# Nanobody variants against the LexA repressor

The target was the bacterial SOS-response repressor and protease LexA.

Target sequence: MLALSIVLKENRTNSNLSQEELAYRSNLDRIYISLLERGKRKPTLHALFSISSGLEIKTSDLIKQIESLL

Starting nanobody, numbered sequentially along the chain: EVQLVESGGGLVQPGRSLTLSCAASGFTTPPARSGWYRQAPGKQRELVAAITSLAIGYADSVKGRFTISRDNAKNSIYLQMNSLRPEDTALYYCAATDRRYWRRYWGQGTQVTVSS

Folding the sequences together gives this model.
Amino acid sequence: MLALSIVLKENRTNSNLSQEELAYRSNLDRIYISLLERGKRKPTLHALFSISSGLEIKTSDLIKQIESLL
Amino acid sequence: EVQLVESGGGLVQPGRSLTLSCAASGFTTPPARSGWYRQAPGKQRELVAAITSLAIGYADSVKGRFTISRDNAKNSIYLQMNSLRPEDTALYYCAATDRRYWRRYWGQGTQVTVSS
Repeated sequence: MLALSIVLKENRTNSNLSQEELAYRSNLDRIYISLLERGKRKPTLHALFSISSGLEIKTSDLIKQIESLL
Repeated sequence: EVQLVESGGGLVQPGRSLTLSCAASGFTTPPARSGWYRQAPGKQRELVAAITSLAIGYADSVKGRFTISRDNAKNSIYLQMNSLRPEDTALYYCAATDRRYWRRYWGQGTQVTVSS
């Protein structure tokens, strides 16, 4: 969960998106994004695909970044 | 070639503090990500803290007690460990991921032992 929280915050910030904007783009709740970035929630596979779509990056690239911190 | 060298480990009493240092050399550009991992005997290595240009994160077990920082002029990252507990006893590794190849490099580790 720590690796995802770091990667998510880094990619969201690099794209100049607030948590609210990313949630909107991903069709997810802002609170859910906040919980992920605080390491308080394990993401579903669906959530990872939705988030990567909202960030406009490949899900495989997002996962590769997460793996680089494990 | 890339090298990471940890220092600052040792034996300390519970409640005390230590500062770990990690000196990096051989990177042609600053690393994309840097972090501290630890491995206790019989356990898997775990990420303790990480720092990037845009984010800092901590494991729940150390949040509020440990602080990661970076000094780009010295090519070094640090881990300030306060309020140490016996369960923090581990071999601590520095790691960094380059920007070009996304390759992760590891130090050899420095032992931290917290015991009365």

All structures and binding outcomes described here were computed, and none was measured.

## The CDR loops and the target's helices

The first variant combined L54→K and A59→G in the binder's CDR2 with R104→K in CDR3. L54 had rested against target E10, T13 and N14, A59 had grazed target L2, and R104 had hydrogen-bonded to the backbone of target S68 and L70. The variant ranked level with the start, which remained the working design. K104 kept those hydrogen bonds, as another long, positive donor might, and G59 stayed near target L2. K54 still lay along target E10 and T13, but not N14.

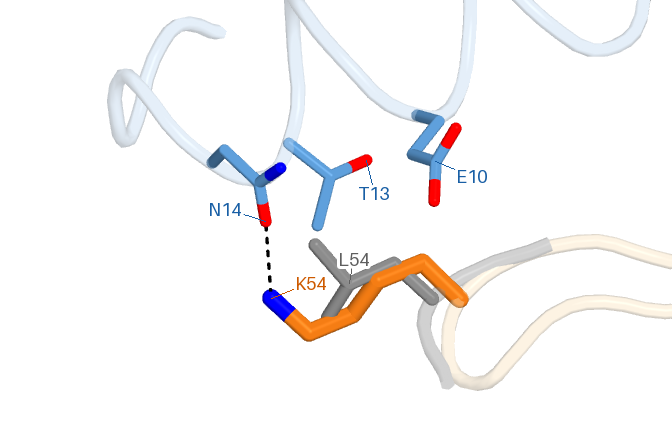
Binder L54→K beside target E10, T13 and N14, with the old side chain gray, the new one orange and target residues blue. These views use one predicted model apiece and draw its polar contacts as dashes; the text goes by what most predictions agree on, which may be fewer bonds.

Next came R33→S in CDR1, with G57→K and R104→S. R33 had formed a salt bridge with target E10, hydrogen-bonded to Q65 and S68, and leaned on L69. G57 had skimmed target L2 and I6, while R104 had held the target's C-terminal backbone. The combination underperformed in silico, and no reliable pose emerged. Serine was probably too short to replace either arginine, though the lysine may also have contributed.

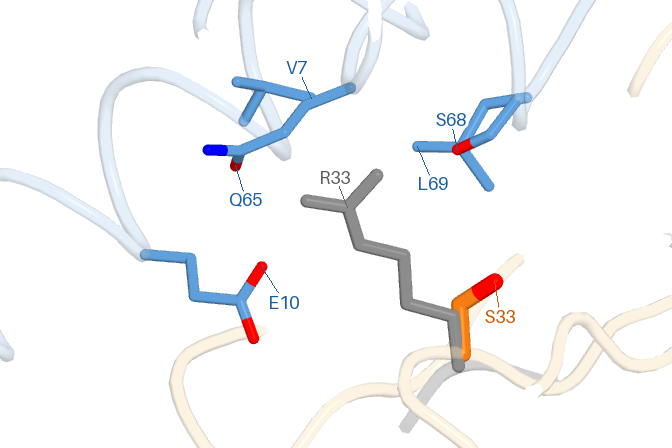
Binder R33→S, laid onto the earlier design's pose, with target V7, E10, Q65, S68 and L69.

W102→Y changed a CDR3 residue that had no consistent contact with the target. It was computed to be neutral and was not kept. The tyrosine brushed target Q65 and S68, while binder R33 lost its hydrogen bond to the backbone of target Q65. These small shifts apparently mattered little.

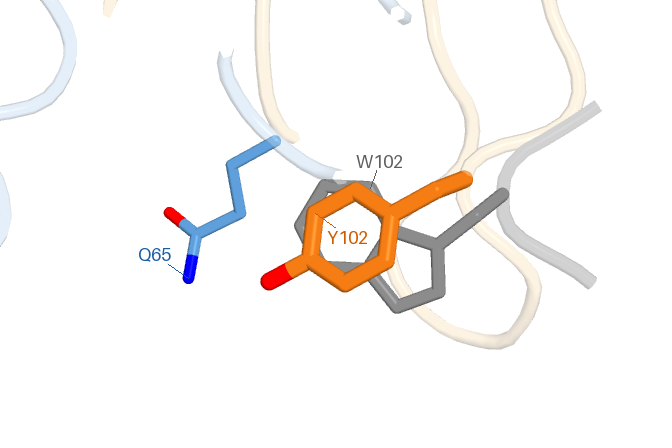
Binder W102→Y near target Q65.

Another variant joined T52→V, L54→I and R104→Y. T52 had hydrogen-bonded to target E10, L54 had covered target E10, T13 and N14, and R104 had bonded to the target's C-terminal backbone. This design was expected to be a weaker binder. It could not be placed with confidence, so the cause was uncertain, but valine lacks the hydroxyl that threonine had offered the glutamate.

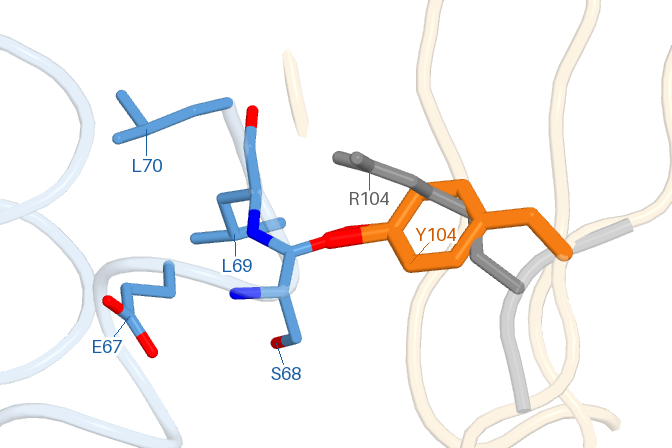
Binder R104→Y with target E67, S68, L69 and L70.

T52→S alone removed a methyl group from the threonine that touched and hydrogen-bonded to target E10. The ranking hardly moved, and the working design kept threonine. Serine preserved the hydrogen bond without the packing, suggesting that the hydroxyl was the useful part.

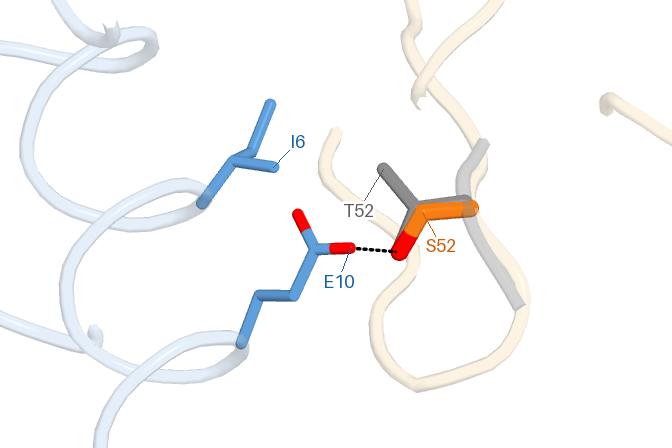
Binder T52→S beside target I6 and E10.

Y58→P and A59→R altered residues at the fringe of target L2, and came with R104→Y at the contact with target S68 and L70. The variant came out behind in the prediction, without a dependable pose. Proline may have distorted the CDR2 strand, or losing arginine's hydrogen bonds at 104 may have been costly; the effects could not be separated.

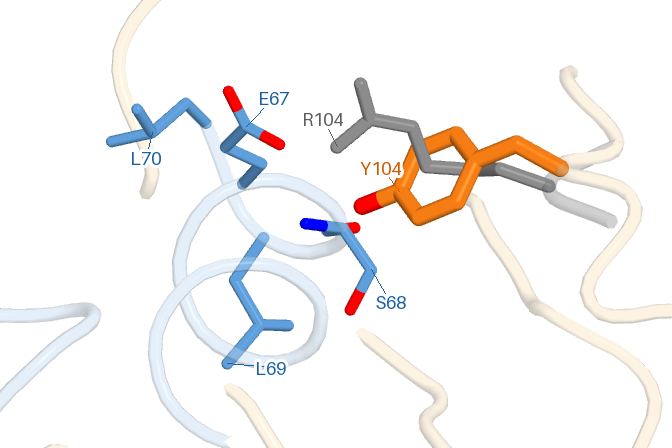
Binder R104→Y, laid onto the earlier design's pose, with target E67 through L70.

L54→Q put a polar amide where leucine had met target E10, T13 and N14. Predicted binding was essentially unchanged, and leucine stayed. Glutamine retained contact with target E10 and T13, although binder A55 no longer reached target E10. As with lysine, a long, flexible side chain seemed an adequate substitute.

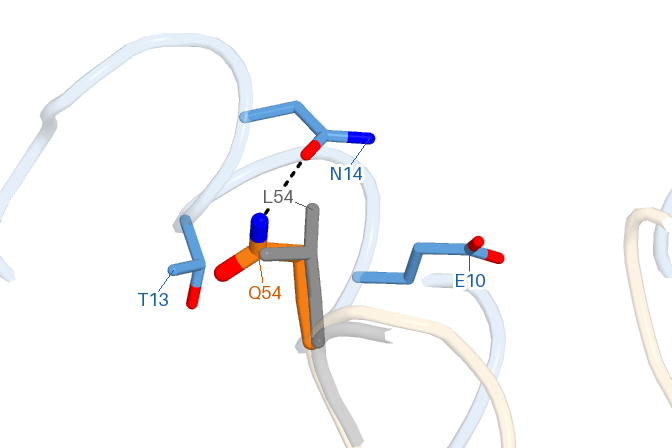
Binder L54→Q against target E10, T13 and N14.

## CDR1 and CDR2 around target I6 and E10

R33→Y, G57→S and A59→V were made together. R33 had paired with target E10 and contacted Q65, S68 and L69; G57 had only skirted target L2 and I6, and A59 target L2. The variant ranked higher and became the working design. Y33 gave up the salt bridge but settled against target V7, E10, Q65 and L69, hydrogen-bonding to Q65. Binder S57, A50 and T52 now met target I6, and binder W102 bonded to target D61. The ring plausibly suited this partly nonpolar surface, though no variant isolated its effect.

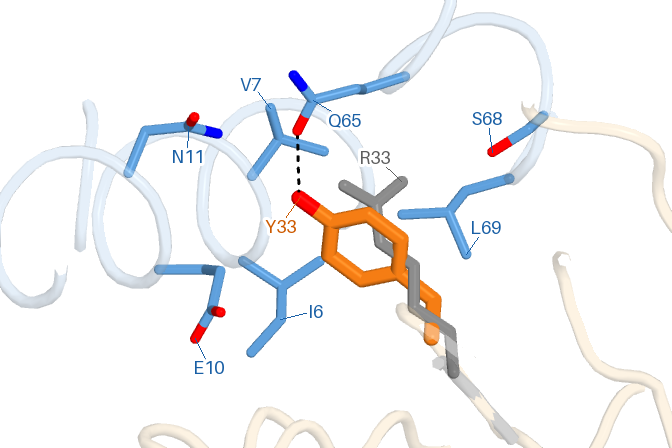
Binder R33→Y among target I6, V7, E10, Q65 and L69.

T52→Y, L54→F and S57→H introduced rings along CDR2. T52 had contacted target I6 and E10, L54 target E10, T13 and N14, and S57 target I6. The set was computed to be strongly unfavorable. No trustworthy complex was obtained, but crowding was a reasonable explanation, since small residues at 52 and 57 already reached the helix.

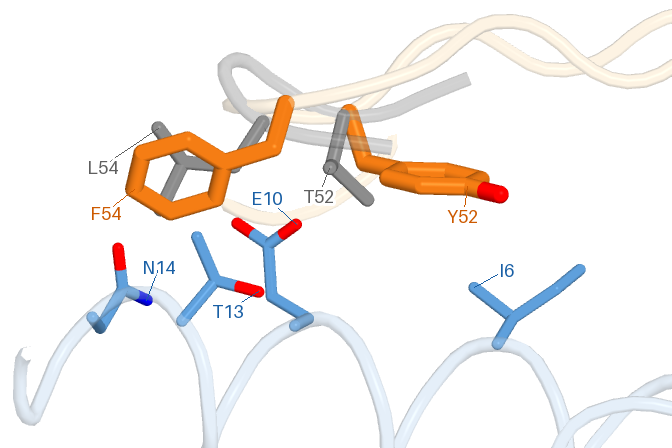
Binder L54→F and T52→Y with target I6, E10, T13 and N14.

T52→S was then tried in the design carrying Y33, S57 and V59, where threonine touched target I6 and hydrogen-bonded to E10. It outperformed the working design by a wide margin in silico and was carried forward. Serine kept those contacts, while binder S53 and the backbone of binder L54 gained hydrogen bonds to target E10. Removing the methyl may have let the loop close around the carboxylate. Because the same change had been neutral earlier, its benefit apparently depended on the surrounding residues.

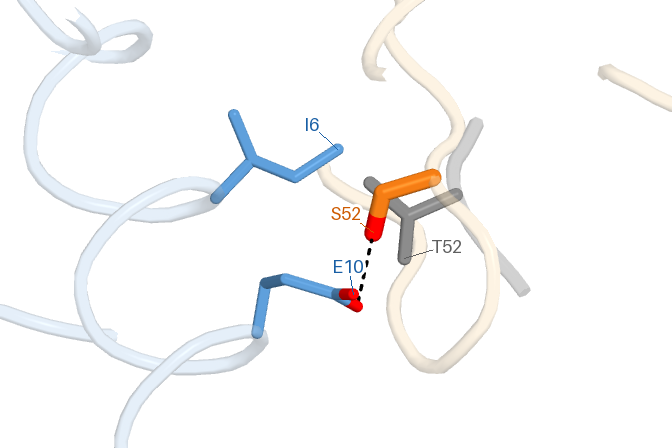
Binder T52→S next to target I6 and E10.

The following variant carried L54→D, A55→I and R104→Y. L54 had spanned target E10, T13 and N14, A55 had touched target K9 and E10, and R104 had bonded to the backbone of target S68 and L69. It ranked far lower. D54 made no stable contact, perhaps repelled by target E10, while I55 extended to target T13. Y104 lay against target S68 without the backbone bonds. Binder T97 gained a hydrogen bond to that serine, but binder A50 and S52 left target I6, and binder I56 lost its bond to target K9.

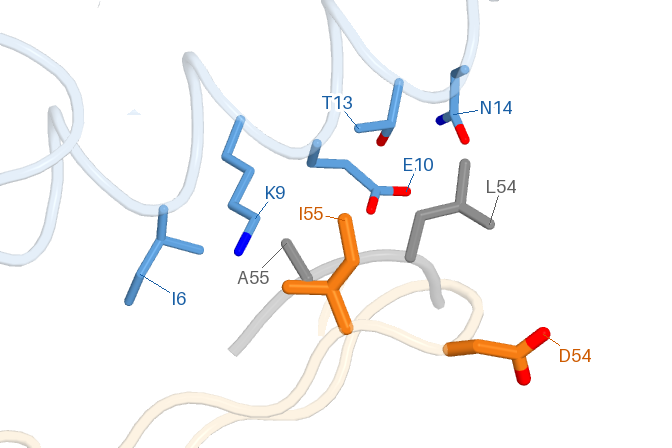
Binder A55→I and L54→D along target I6, K9, E10, T13 and N14.

Y33→D, S53→G and L54→V all involved neighbors of target E10. Y33 had also contacted target I6, V7, Q65 and L69, while S53 and the L54 backbone had hydrogen-bonded to the glutamate. The prediction put this variant far behind and left its pose unresolved. Aspartate would bring negative charge near target E10, and glycine would remove a hydroxyl and loosen the loop, so either could have contributed.

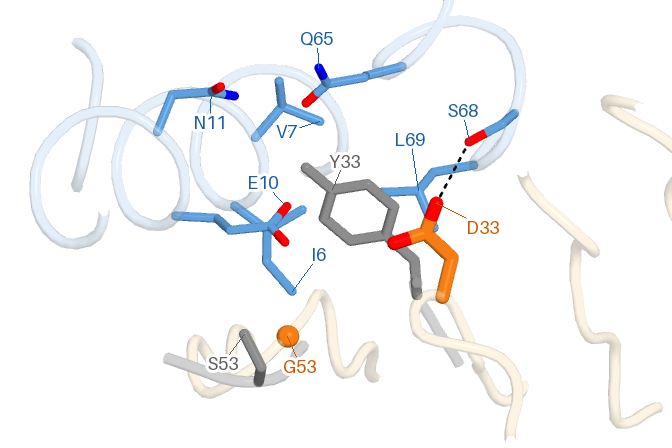
Binder Y33→D and S53→G with target I6, V7, E10, Q65 and L69.

Y33→S was combined with I56→L and R104→F. Y33 had bridged the target helices bearing V7 and Q65, the I56 backbone had bonded to target K9, and R104 had engaged the backbone of target S68 and L69. The result was expected to be a much weaker binder, and its placement was uncertain. Serine probably could not fill the ring's space, and phenylalanine's side chain cannot supply arginine's hydrogen bonds.

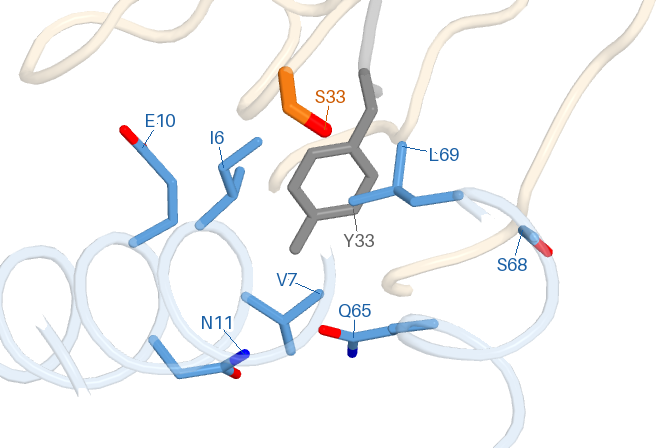
Binder Y33→S among target I6, V7, E10, Q65 and L69.

## CDR2, CDR3 and the two ends of the target

S57→G and V59→A restored starting residues, alongside T97→V in CDR3. S57 had touched target L2 and I6 and hydrogen-bonded to S5, V59 had grazed target L2, and T97 had rested on target S68. The combination was computed to be favorable and became the working design. V97 still met target S68, G57 only skimmed target L2 and I6, and A59 stayed near target L2. Binder S52 lost contact with target I6, and hydrogen bonds from binder I56 to target K9 and binder R104 to target L69 disappeared. The contacts did not explain the gain.

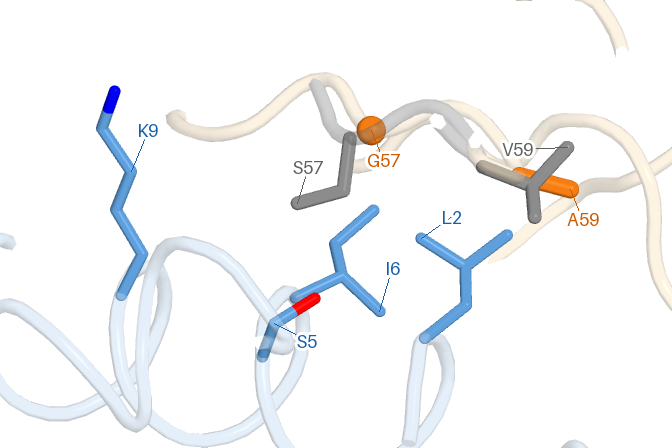
Binder S57→G and V59→A near target L2, S5, I6 and K9.

Y33→F, L54→V and R104→I followed. Y33 had hydrogen-bonded to target Q65, L54 had reached across target E10, T13 and N14, and R104 had bonded to the backbone of target S68 and L70. This variant underperformed heavily in silico. F33 stayed against target V7, E10 and L69 but lost Q65, V54 fell short of target N14, and I104 scarcely reached target S68. The missing hydrogen bonds at 33 and 104 likely outweighed a new one from the binder's S53 backbone to target E10.

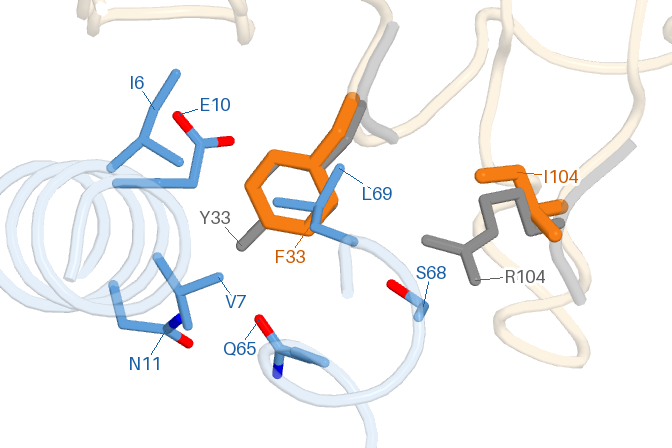
Binder Y33→F and R104→I with target V7, E10, Q65, S68 and L69.

A55→L and G57→A came with R100→E. A55 had sat against target K9 and E10, G57 had brushed target L2 and I6, and R100 had no lasting target contact. The variant ranked lower. L55 kept the same partners and A57 met target I6, but binder Y33 lost its packing against target V7 and Q65, as did binder S52 against target E10. Added bulk may have shifted the binder, although the charge reversal could not be excluded.

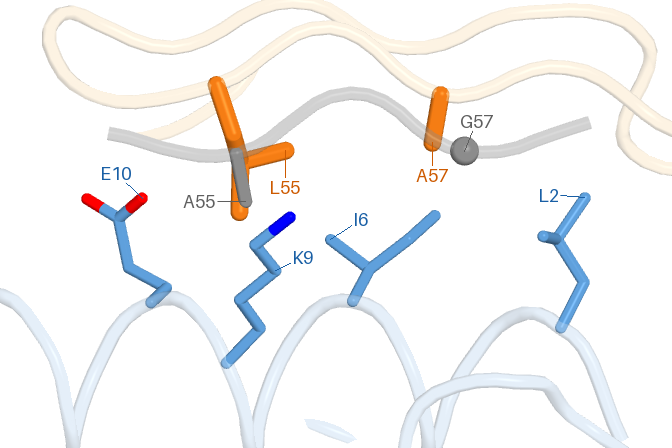
Binder A55→L and G57→A beside target L2, I6, K9 and E10.

## The whole interface

The best design carried R33→Y, T52→S and T97→V. It ranked far higher than the start, and its interface was predicted with confidence.

Final sequence: EVQLVESGGGLVQPGRSLTLSCAASGFTTPPAYSGWYRQAPGKQRELVAAISSLAIGYADSVKGRFTISRDNAKNSIYLQMNSLRPEDTALYYCAAVDRRYWRRYWGQGTQVTVSS

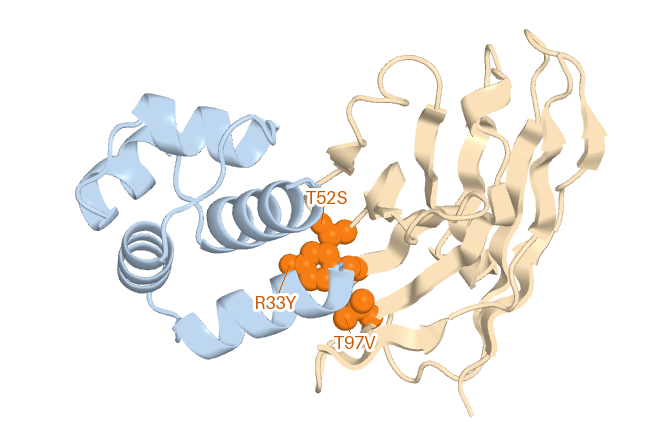
The final complex, with the target pale blue, the binder pale orange and side chains that differ from the start as orange spheres.

The predictions favored surrounding target E10 with hydrogen-bond donors: binder serines at 52 and 53, plus the backbone at 54. Leucine suited position 54, where lysine and glutamine were tolerated in the starting background. At binder position 33, the best designs had tyrosine, with a ring for target V7 and L69 and a hydroxyl for Q65. Serine at 52 helped only after the changes that included this tyrosine.

At the target's C-terminus, the predictions favored a long, positive donor at binder position 104, either arginine or possibly lysine. Every other replacement ranked lower, though always alongside other changes. In the final model, binder V97 met target S68, W102 bonded to target D61, and A50 touched target I6. Framework Y37, L47 and D60 engaged target L69, L2 and K40, respectively, but were never varied.

The predictions disfavored variants with bulky residues at binder positions 52, 55 or 57, acidic residues at 33 or 54 near target E10, or nonpolar replacements for the donors at 33, 52 and 104. These cautions rested on combined changes, so they apply more firmly to the combinations than to any single substitution.